An antibody approaching this site on HapK, a REDY-like protein from Actinomycetota, faced a polar surface of helices and a short loop, rich in aspartate and glutamate. Such side chains are comfortable in water, and a binder that covers them has to compensate for the hydrogen bonds they give up. Every structure here, and every gain, loss or tie, was computed rather than measured.

The target sequence was: MAKYVALTVRKLKPGSYDDWRKAWEGDRSDFPEGAHAYVCRNMKDPDEIVAFGMVEMDDISQMGSDEMRQAQEERTQAMAPYVESVGTDAVYEVIDEVRA

The starting antibody variable domains were: VH: EVQLLESGGGLVQPGGSLRLSCAASGFTFSDYSMSWVRQAPGKGLEWVSSIRRSEGIIYYADSVKGRFTISRDNSKNTLYLQMNSLRAEDTAVYYCARSGSKGPAYGFDLAVWGQGTTVTVSS VL: QAVLTQPASLSASPGASASLTCTLRSGINVGNLIIYWYQQKPGSPPQYLLRYYSDSQKQQGSGVPSRFSGSKDASANAGILLISGLQSEDEADYYCMIYWDFSRVFGGGTKLTVL

Predicted complex (target, then binder):
């Protein structure tokens, strides 16, 4: 079982955080079981939001189903009124963990 | 066979109330987002309200917000629209519609439609 | 200004093609939207035709003939429904729809006449 981090950097339109946050979450029942996500604001640019989460799975290819693609398209469109631009949008494999 | 069957339409006075029902069959009702769309005589389509599948995430058109309440009973495979404080401009055929996708999708598409039920608001 | 604008009517001959436009108001970019299309014949409920985001991200409705297709015209800021090989049964009202700001928004509809 491998660990992955999905990470997206977005620049929001000014004053749009609350509506974006509602659109980004959608319906919590749609979250994978055990999902854990952070929604972070750049301390030097309050309209820049980084959202990332970690998930464990045996086979990441299941993310490519037609139903999952449609869900991703719809989620992106739901956020569109509130997003000025998208930066990094990627899935990363966790290759090491370091604890203090 | 997927079917949606609306009922509960009728003639009502301004300020009155009606409750519409949409009986669903041929699919797992709780997996899908459901919507009401209306069409006034000789006019185009107007979205009224939508409800997401299991969590009751609900959206309304501004024209009906505060007056209409969408709900669903997944154990009875039935969608409802409670319409209060009715106005002449609410006169329309009301359609029940189901999303085309299930599961994690938001269900923006209105892929399956019922035959509609007619609501007339008149003095 | 209406969010979506469609011409009220359009005529075309049997066997020809019709191109139905759905124009977004200024400030909404068609490139970022899924455009949904519906057909409605007199006395009948609407029927889902298709959705289009891009050539790689599109979907035909169940049982909808391949002569119905979607596209976008970025310079006109519009979604396009193309109907090729027009048949008499294609005479109907056609609506575009988008999801925007927690709402589903329909265009005013185009009445297509096949003569």
């Amino acid at each position: 079982m491998a660990k992955y981090v999905a990470l997206t950097v977005r620049k929001l339109k000014p004053g749009s955080y609350d509506d974006w946050r509602k659109a980004w979450e959608g319906d919590r029942s749609d979250f994978p079981e055990g999902a854990h996500a952070y929604v972070c604001r750049n301390m030097k640019d309050p309209d820049e939001i980084v959202a990332f989460g970690m998930v464990e799975m045996d086979d990441i290819s299941q993310m490519g189903s037609d139903e999952m693609r449609q869900a991703q398209e719809e989620r992106t469109q739901a956020m569109a009124p509130y997003v000025e631009s998208v930066g990094t949008d990627a899935v990363y494999e966790v290759i090491d963990e370091v604890r203090a | 066979e997927v079917q949606l069957l609306e009922s509960g339409g009728g003639l009502v006075q301004p300020g009155g109330s009606l409750r519409l029902s949409c009986a669903a069959s041929g699919f797992t009702f709780s997996d899908y987002s459901m919507s009401w769309v209306r069409q006034a005589p000789g006019k185009g389509l107007e979205w009224v309200s939508s409800i997401r599948r299991s969590e009751g995430i609900i959206y309304y058109a501004d024209s009906v917000k505060g007056r209409f309440t969408i709900s669903r009973d997944n154990s009875k495979n039935t969608l409802y629209l409670q319409m209060n404080s009715l106005r002449a401009e609410d006169t329309a055929v009301y359609y029940c519609a189901r999303s085309g996708s299930k599961g994690p999708a938001y269900g923006f598409d209105l892929a399956v439609w019922g035959q509609g039920t007619t609501v007339t608001v008149s003095s | 200004q209406a969010v979506l604008t469609q011409p009220a009517s359009l005529s075309a001959s049997p066997g020809a093609s019709a191109s139905l436009t759905c124009t977004l108001r200024s400030g909404i970019n068609v490139g970022n939207l899924i455009i949904y299309w519906y057909q409605q014949k007199p006395g009948s409920p609407p029927q889902y035709l298709l959705r289009y985001y891009s050539d790689s991200q599109k979907q035909q409705g169940s049982g909808v003939p391949s002569r119905f297709s979607g596209s976008k015209d970025a310079s006109a800021n519009a979604g396009i429904l193309l109907i090729s090989g027009l048949q008499s049964e294609d005479e109907a009202d056609y609506y575009c729809m988008i999801y925007w700001d927690f709402s589903r928004v329909f265009g005013g509809g185009t009445k297509l006449t096949v003569l």

Numbering runs sequentially along each chain. Antibody residues are marked heavy or light, and all others belong to the target.

In the starting model, heavy Y106 and F108 of CDR-H3 lay against the helix carrying target E74, while heavy R52 and R53 formed salt bridges with target D30. The light chain followed the same helix from target Q70 to Y82. Each mutant was built from, and compared with, the working design, meaning the best so far.

The first mutant, heavy E55→S with heavy P104→S, had a neutral influence on predicted binding. Heavy position 55 had no stable partner in either form. At heavy 104, proline's packing against target A71 gave way to a serine hydrogen bond with E74, while the backbone of heavy G107 lost its bond to that glutamate. Despite new contacts elsewhere, the exchanges apparently balanced, and the start remained the working design.

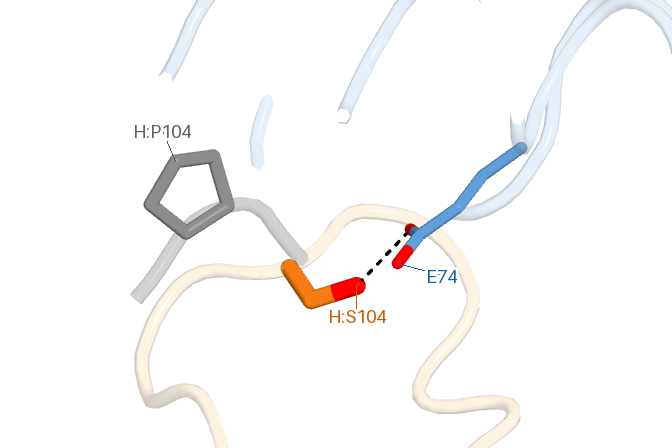
Heavy P104→S beside target E74, with the old binder laid onto the new pose, the old side chain gray, the new one orange and the target blue. These views use one predicted model apiece and draw its polar contacts as dashes; the text counts only contacts that most of the models share.

Modelling suggested that heavy K102→N, light R51→Y and light W100→L together severely hindered recognition. Beforehand, heavy K102 had only grazed target E67, but light R51 had rested on Q70 and light W100 had covered A80 and P81. The mutant could not be placed reliably, so its contacts were unknown. Losing a broad ring, or two positive charges near an acidic surface, might have been responsible. The changes were dropped.

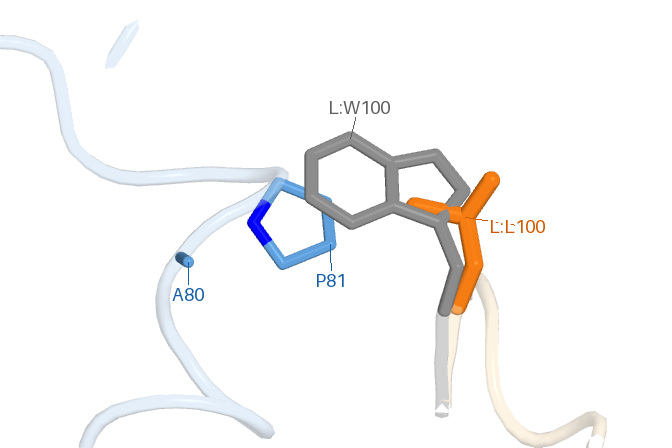
Light W100→L near target A80 and P81, with the mutant laid onto the earlier design's pose.

Following heavy E55→S and heavy Y106→F, the target was expected to be bound about as well as before. Heavy 55 again found no steady contact. Phenylalanine lacked the hydroxyl that had bonded to the backbone of target A23, but still packed against G26, E74, R75 and A78, suggesting that the hydroxyl added little. Neither change was kept.

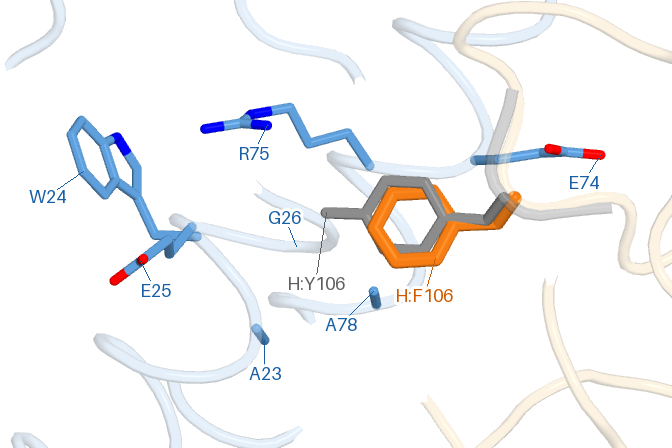
Heavy Y106→F among target A23, G26, E74, R75 and A78.

Heavy I57→Y in CDR-H2, paired with heavy A105→G in CDR-H3, favored binding in the model. Isoleucine had touched only target D27. Tyrosine spread across G26 and D27 and hydrogen-bonded to E25 and the backbone of R28, while nearby heavy S54 gained bonds to D27. Glycine, meanwhile, loosened the contact with target A71. A side chain capable of both packing and hydrogen bonding plausibly suited the polar loop, although neither change was tested alone. This mutant became the working design.

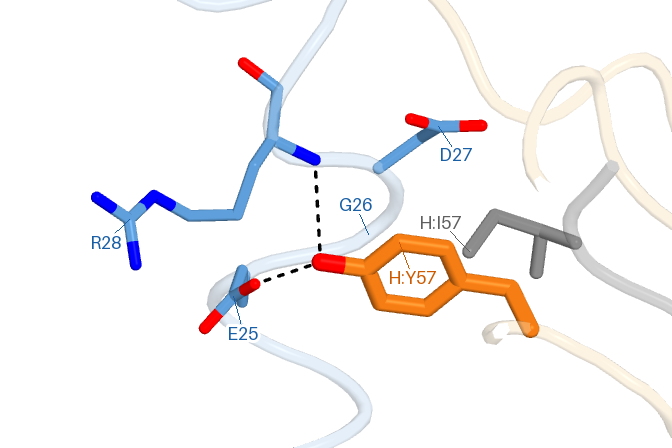
Heavy I57→Y beside target E25, G26, D27 and R28.

The calculations indicated that light Q57→S enhanced recognition. In the working design, this CDR-L2 glutamine had simply leaned on target E73, whereas serine hydrogen-bonded to it. The shorter side chain probably presented a donor to the carboxylate with less flexibility to lose. Heavy Y57 also gained packing against target R28, and the serine was carried forward.

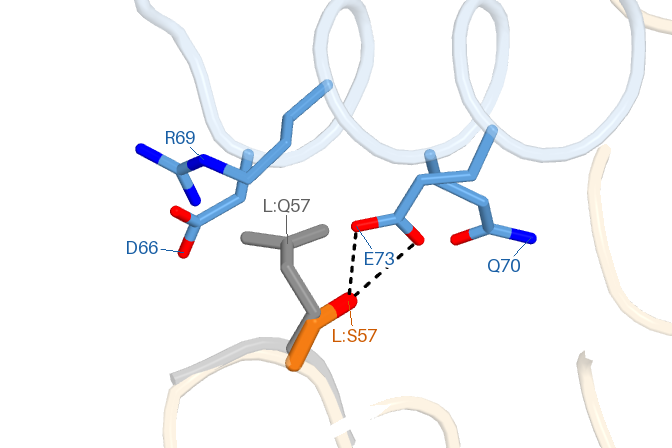
Light Q57→S with target D66, R69, Q70 and E73.

After heavy S101→Q, predicted binding stayed level with the working design. Both side chains merely brushed target Q70, so glutamine's extra reach found no new partner. Serine stayed.

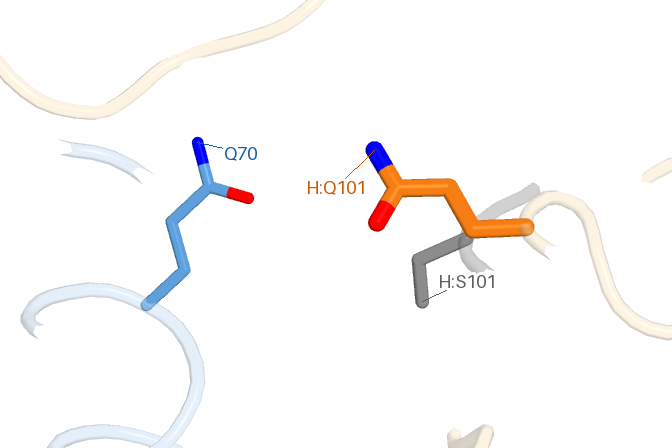
Heavy S101→Q next to target Q70.

Light S56→P and light S57→A, both within CDR-L2, were predicted to disfavor binding. Proline gave up a faint contact with target R69, and alanine, having no hydroxyl, lost the hydrogen bond to E73. Some CDR-H2 packing disappeared too. The result fitted a useful role for the E73 bond, though proline's constraint on the backbone might also have contributed. Both serines were retained.

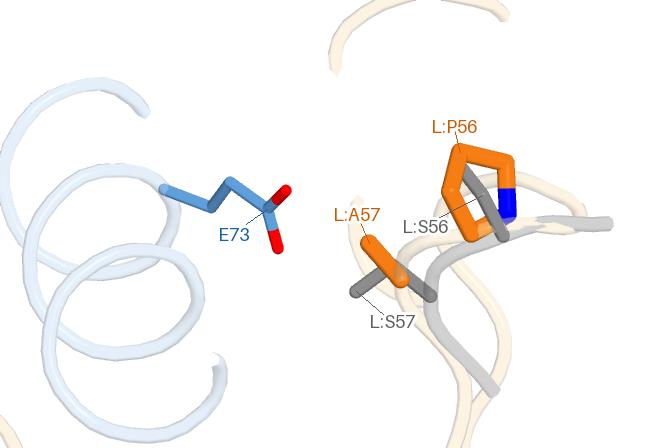
Light S56→P and light S57→A near target E73.

According to the model, combining heavy Y57→N, light I34→A and light F102→L impaired recognition. Asparagine kept only the contact with target D27. Alanine preserved a backbone bond to Q77 but no longer reached E73 or E74. Leucine scarcely met Y82, where phenylalanine had lain against D19, K22, A23 and Y82. All three smaller side chains shed contacts, so the cost could not be assigned to any one, and the mutant was set aside.

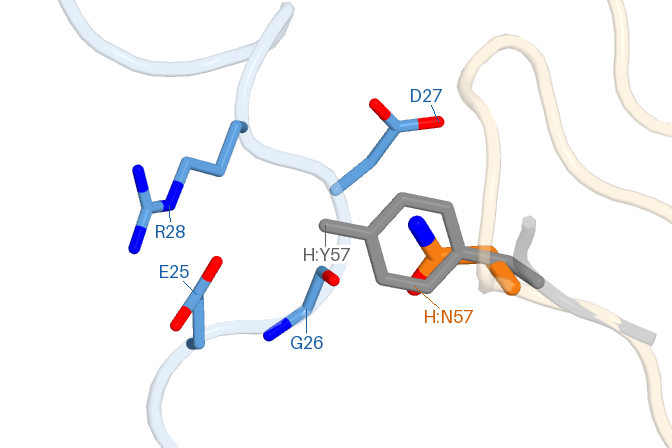
Heavy Y57→N alongside target E25, G26, D27 and R28.

With heavy Y57→H, light I34→Y and light Y36→N, the target was expected to be bound better than by the working design. Histidine covered less than tyrosine had, but stayed against target D27 and bonded to the backbone of G26. Light Y34 kept isoleucine's contacts while adding packing on target Q70 and a hydrogen bond to E73. Light 36 lost only a marginal contact with E74, and light S56 and S57 gained bonds to R69. The fit of a hydroxyl-bearing ring along the polar helix offered a likely explanation, but its share was not isolated. All three changes entered the working design.

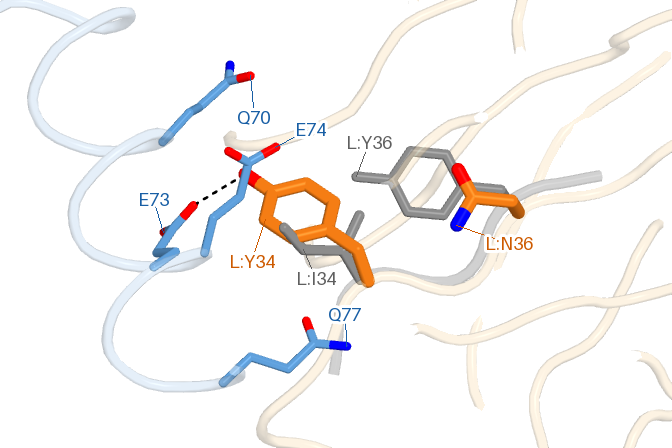
Light I34→Y and light Y36→N with target Q70, E73, E74 and Q77.

Light Y99→I, in CDR-L3, worked against binding in the prediction. The backbone hydrogen bond to target Q77 survived, but packing against A78 was lost. Alanine offers only a methyl group, and the shorter, branched isoleucine seemed unable to cover it as the ring had. Tyrosine was kept.

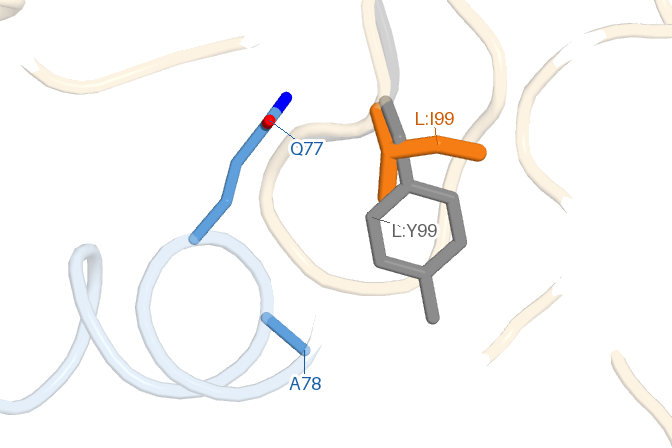
Light Y99→I beside target Q77 and A78.

The model suggested that heavy R53→F with light S56→R left recognition essentially unaffected. Phenylalanine exchanged a hydrogen bond to target S29 and a salt bridge with D30 for packing on D27 and R28. Light R56 maintained the backbone bond to target R69 and also lay against that residue. New packing may have offset the lost polar contacts, and the working design stood.

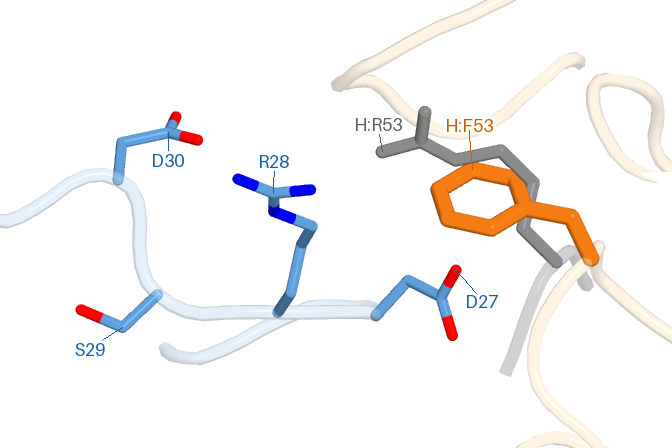
Heavy R53→F near target D27, R28, S29 and D30.

Following heavy Y106→F and light K58→L, computed binding was about the same. The ring again held its packing, although this time the bonds to both target A23 and E74 were lost. Leucine gave up a glancing contact with Q70, and heavy R52 gained a salt bridge with D30. The hydroxyl once more appeared dispensable, but neither change was adopted.

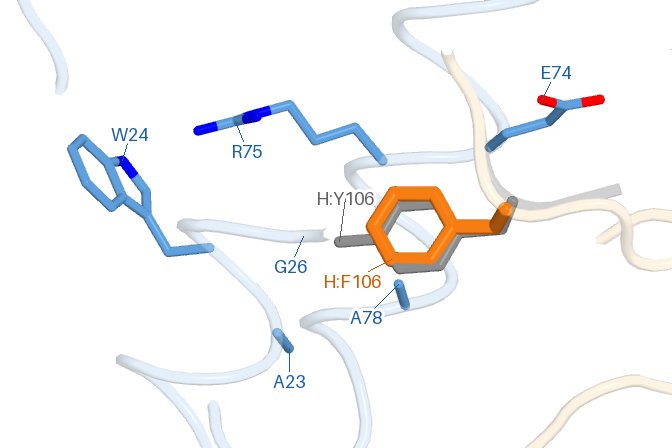
Heavy Y106→F surrounded by target A23, W24, G26, E74, R75 and A78.

Light Y53→H within CDR-L2 was neutral for predicted binding. Either ring rested against target E73, so the smaller one apparently sufficed. The working design kept its tyrosine.

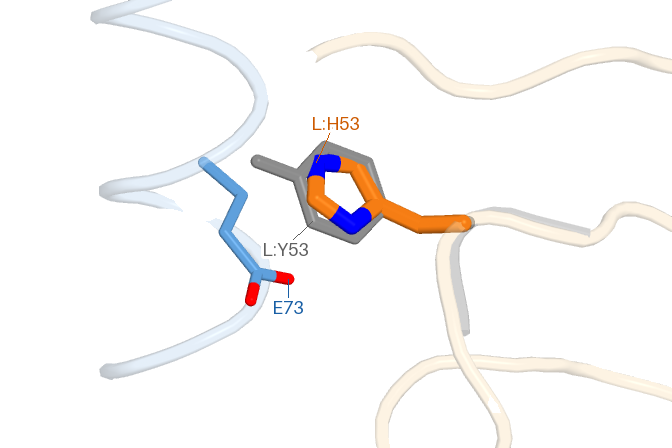
Light Y53→H next to target E73.

The calculations suggested that heavy H57→R made little difference to recognition. Arginine left target G26 and D27 to lie against K22 and form a salt bridge with E25, while heavy P104 lost contact with A71. The charge pair replaced existing interactions, which might explain why it brought no gain. Histidine remained.

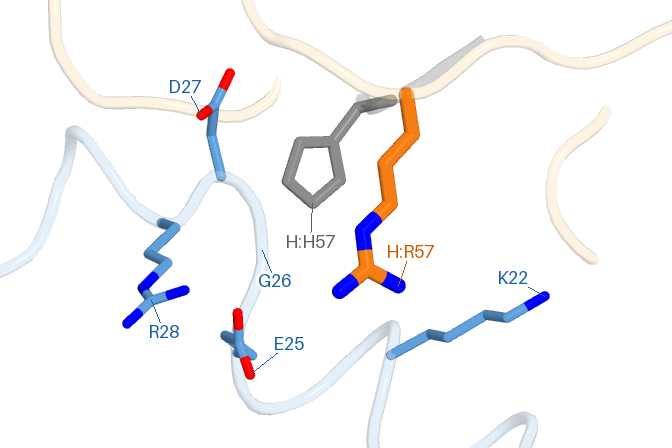
Heavy H57→R with target K22, E25, G26, D27 and R28.

After heavy F108→Y and light N32→Y, the target was predicted to be held about as well as by the working design. Heavy Y108 stayed against target E74 but lost Q77, which light 32 only skimmed in either form. Light Y34 also lost its packing on E73. The contacts did not explain why these losses were tolerated, and the changes were not retained.

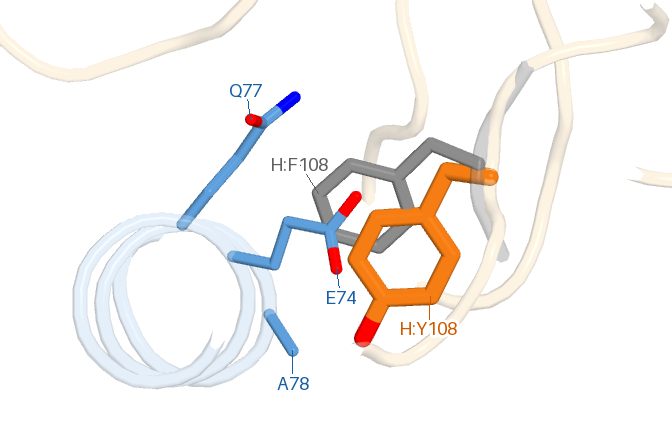
Heavy F108→Y beside target E74, Q77 and A78.

The best design overall carried heavy I57→H and A105→G with light I34→Y, Y36→N and Q57→S. It ranked far above the start in predicted binding, and its interface was modelled with confidence.

Its sequence was: VH: EVQLLESGGGLVQPGGSLRLSCAASGFTFSDYSMSWVRQAPGKGLEWVSSIRRSEGHIYYADSVKGRFTISRDNSKNTLYLQMNSLRAEDTAVYYCARSGSKGPGYGFDLAVWGQGTTVTVSS VL: QAVLTQPASLSASPGASASLTCTLRSGINVGNLYINWYQQKPGSPPQYLLRYYSDSSKQQGSGVPSRFSGSKDASANAGILLISGLQSEDEADYYCMIYWDFSRVFGGGTKLTVL

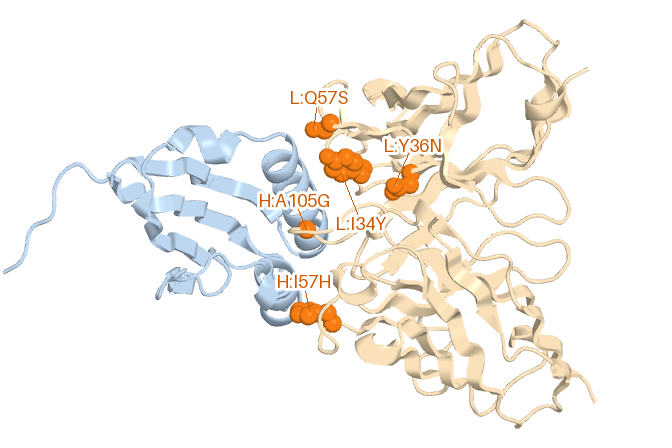
The whole final complex, with the target pale blue, the antibody pale orange and the side chains that differ from the start as orange spheres.

Taken together, the predictions favored aromatic coverage of the target's helices, supported by well-placed hydrogen bond donors. Heavy Y106, heavy F108 and light Y34 surrounded target E74, which formed a salt bridge with light R51. Light Y99, W100 and F102 covered target A78, A80, P81 and Y82. The clearest preferences, from single changes, were for tyrosine over isoleucine at light 99 and for a small donor, serine, at light 57 facing target E73. Near the target loop, the better designs had a sizeable hydrogen-bonding side chain at heavy 57, whether tyrosine, histidine or arginine.

Swapping one ring for another at heavy 106, heavy 108 or light 53 was tolerated, and added arginines brought no predicted advantage despite the acidic surface. The predictions argued against replacing CDR-L3 rings with aliphatic side chains and against putting proline and alanine in place of the serines at light 56 and 57. They also advised caution in shrinking light 34 or removing the charge at light 51, though each was tested only alongside other changes.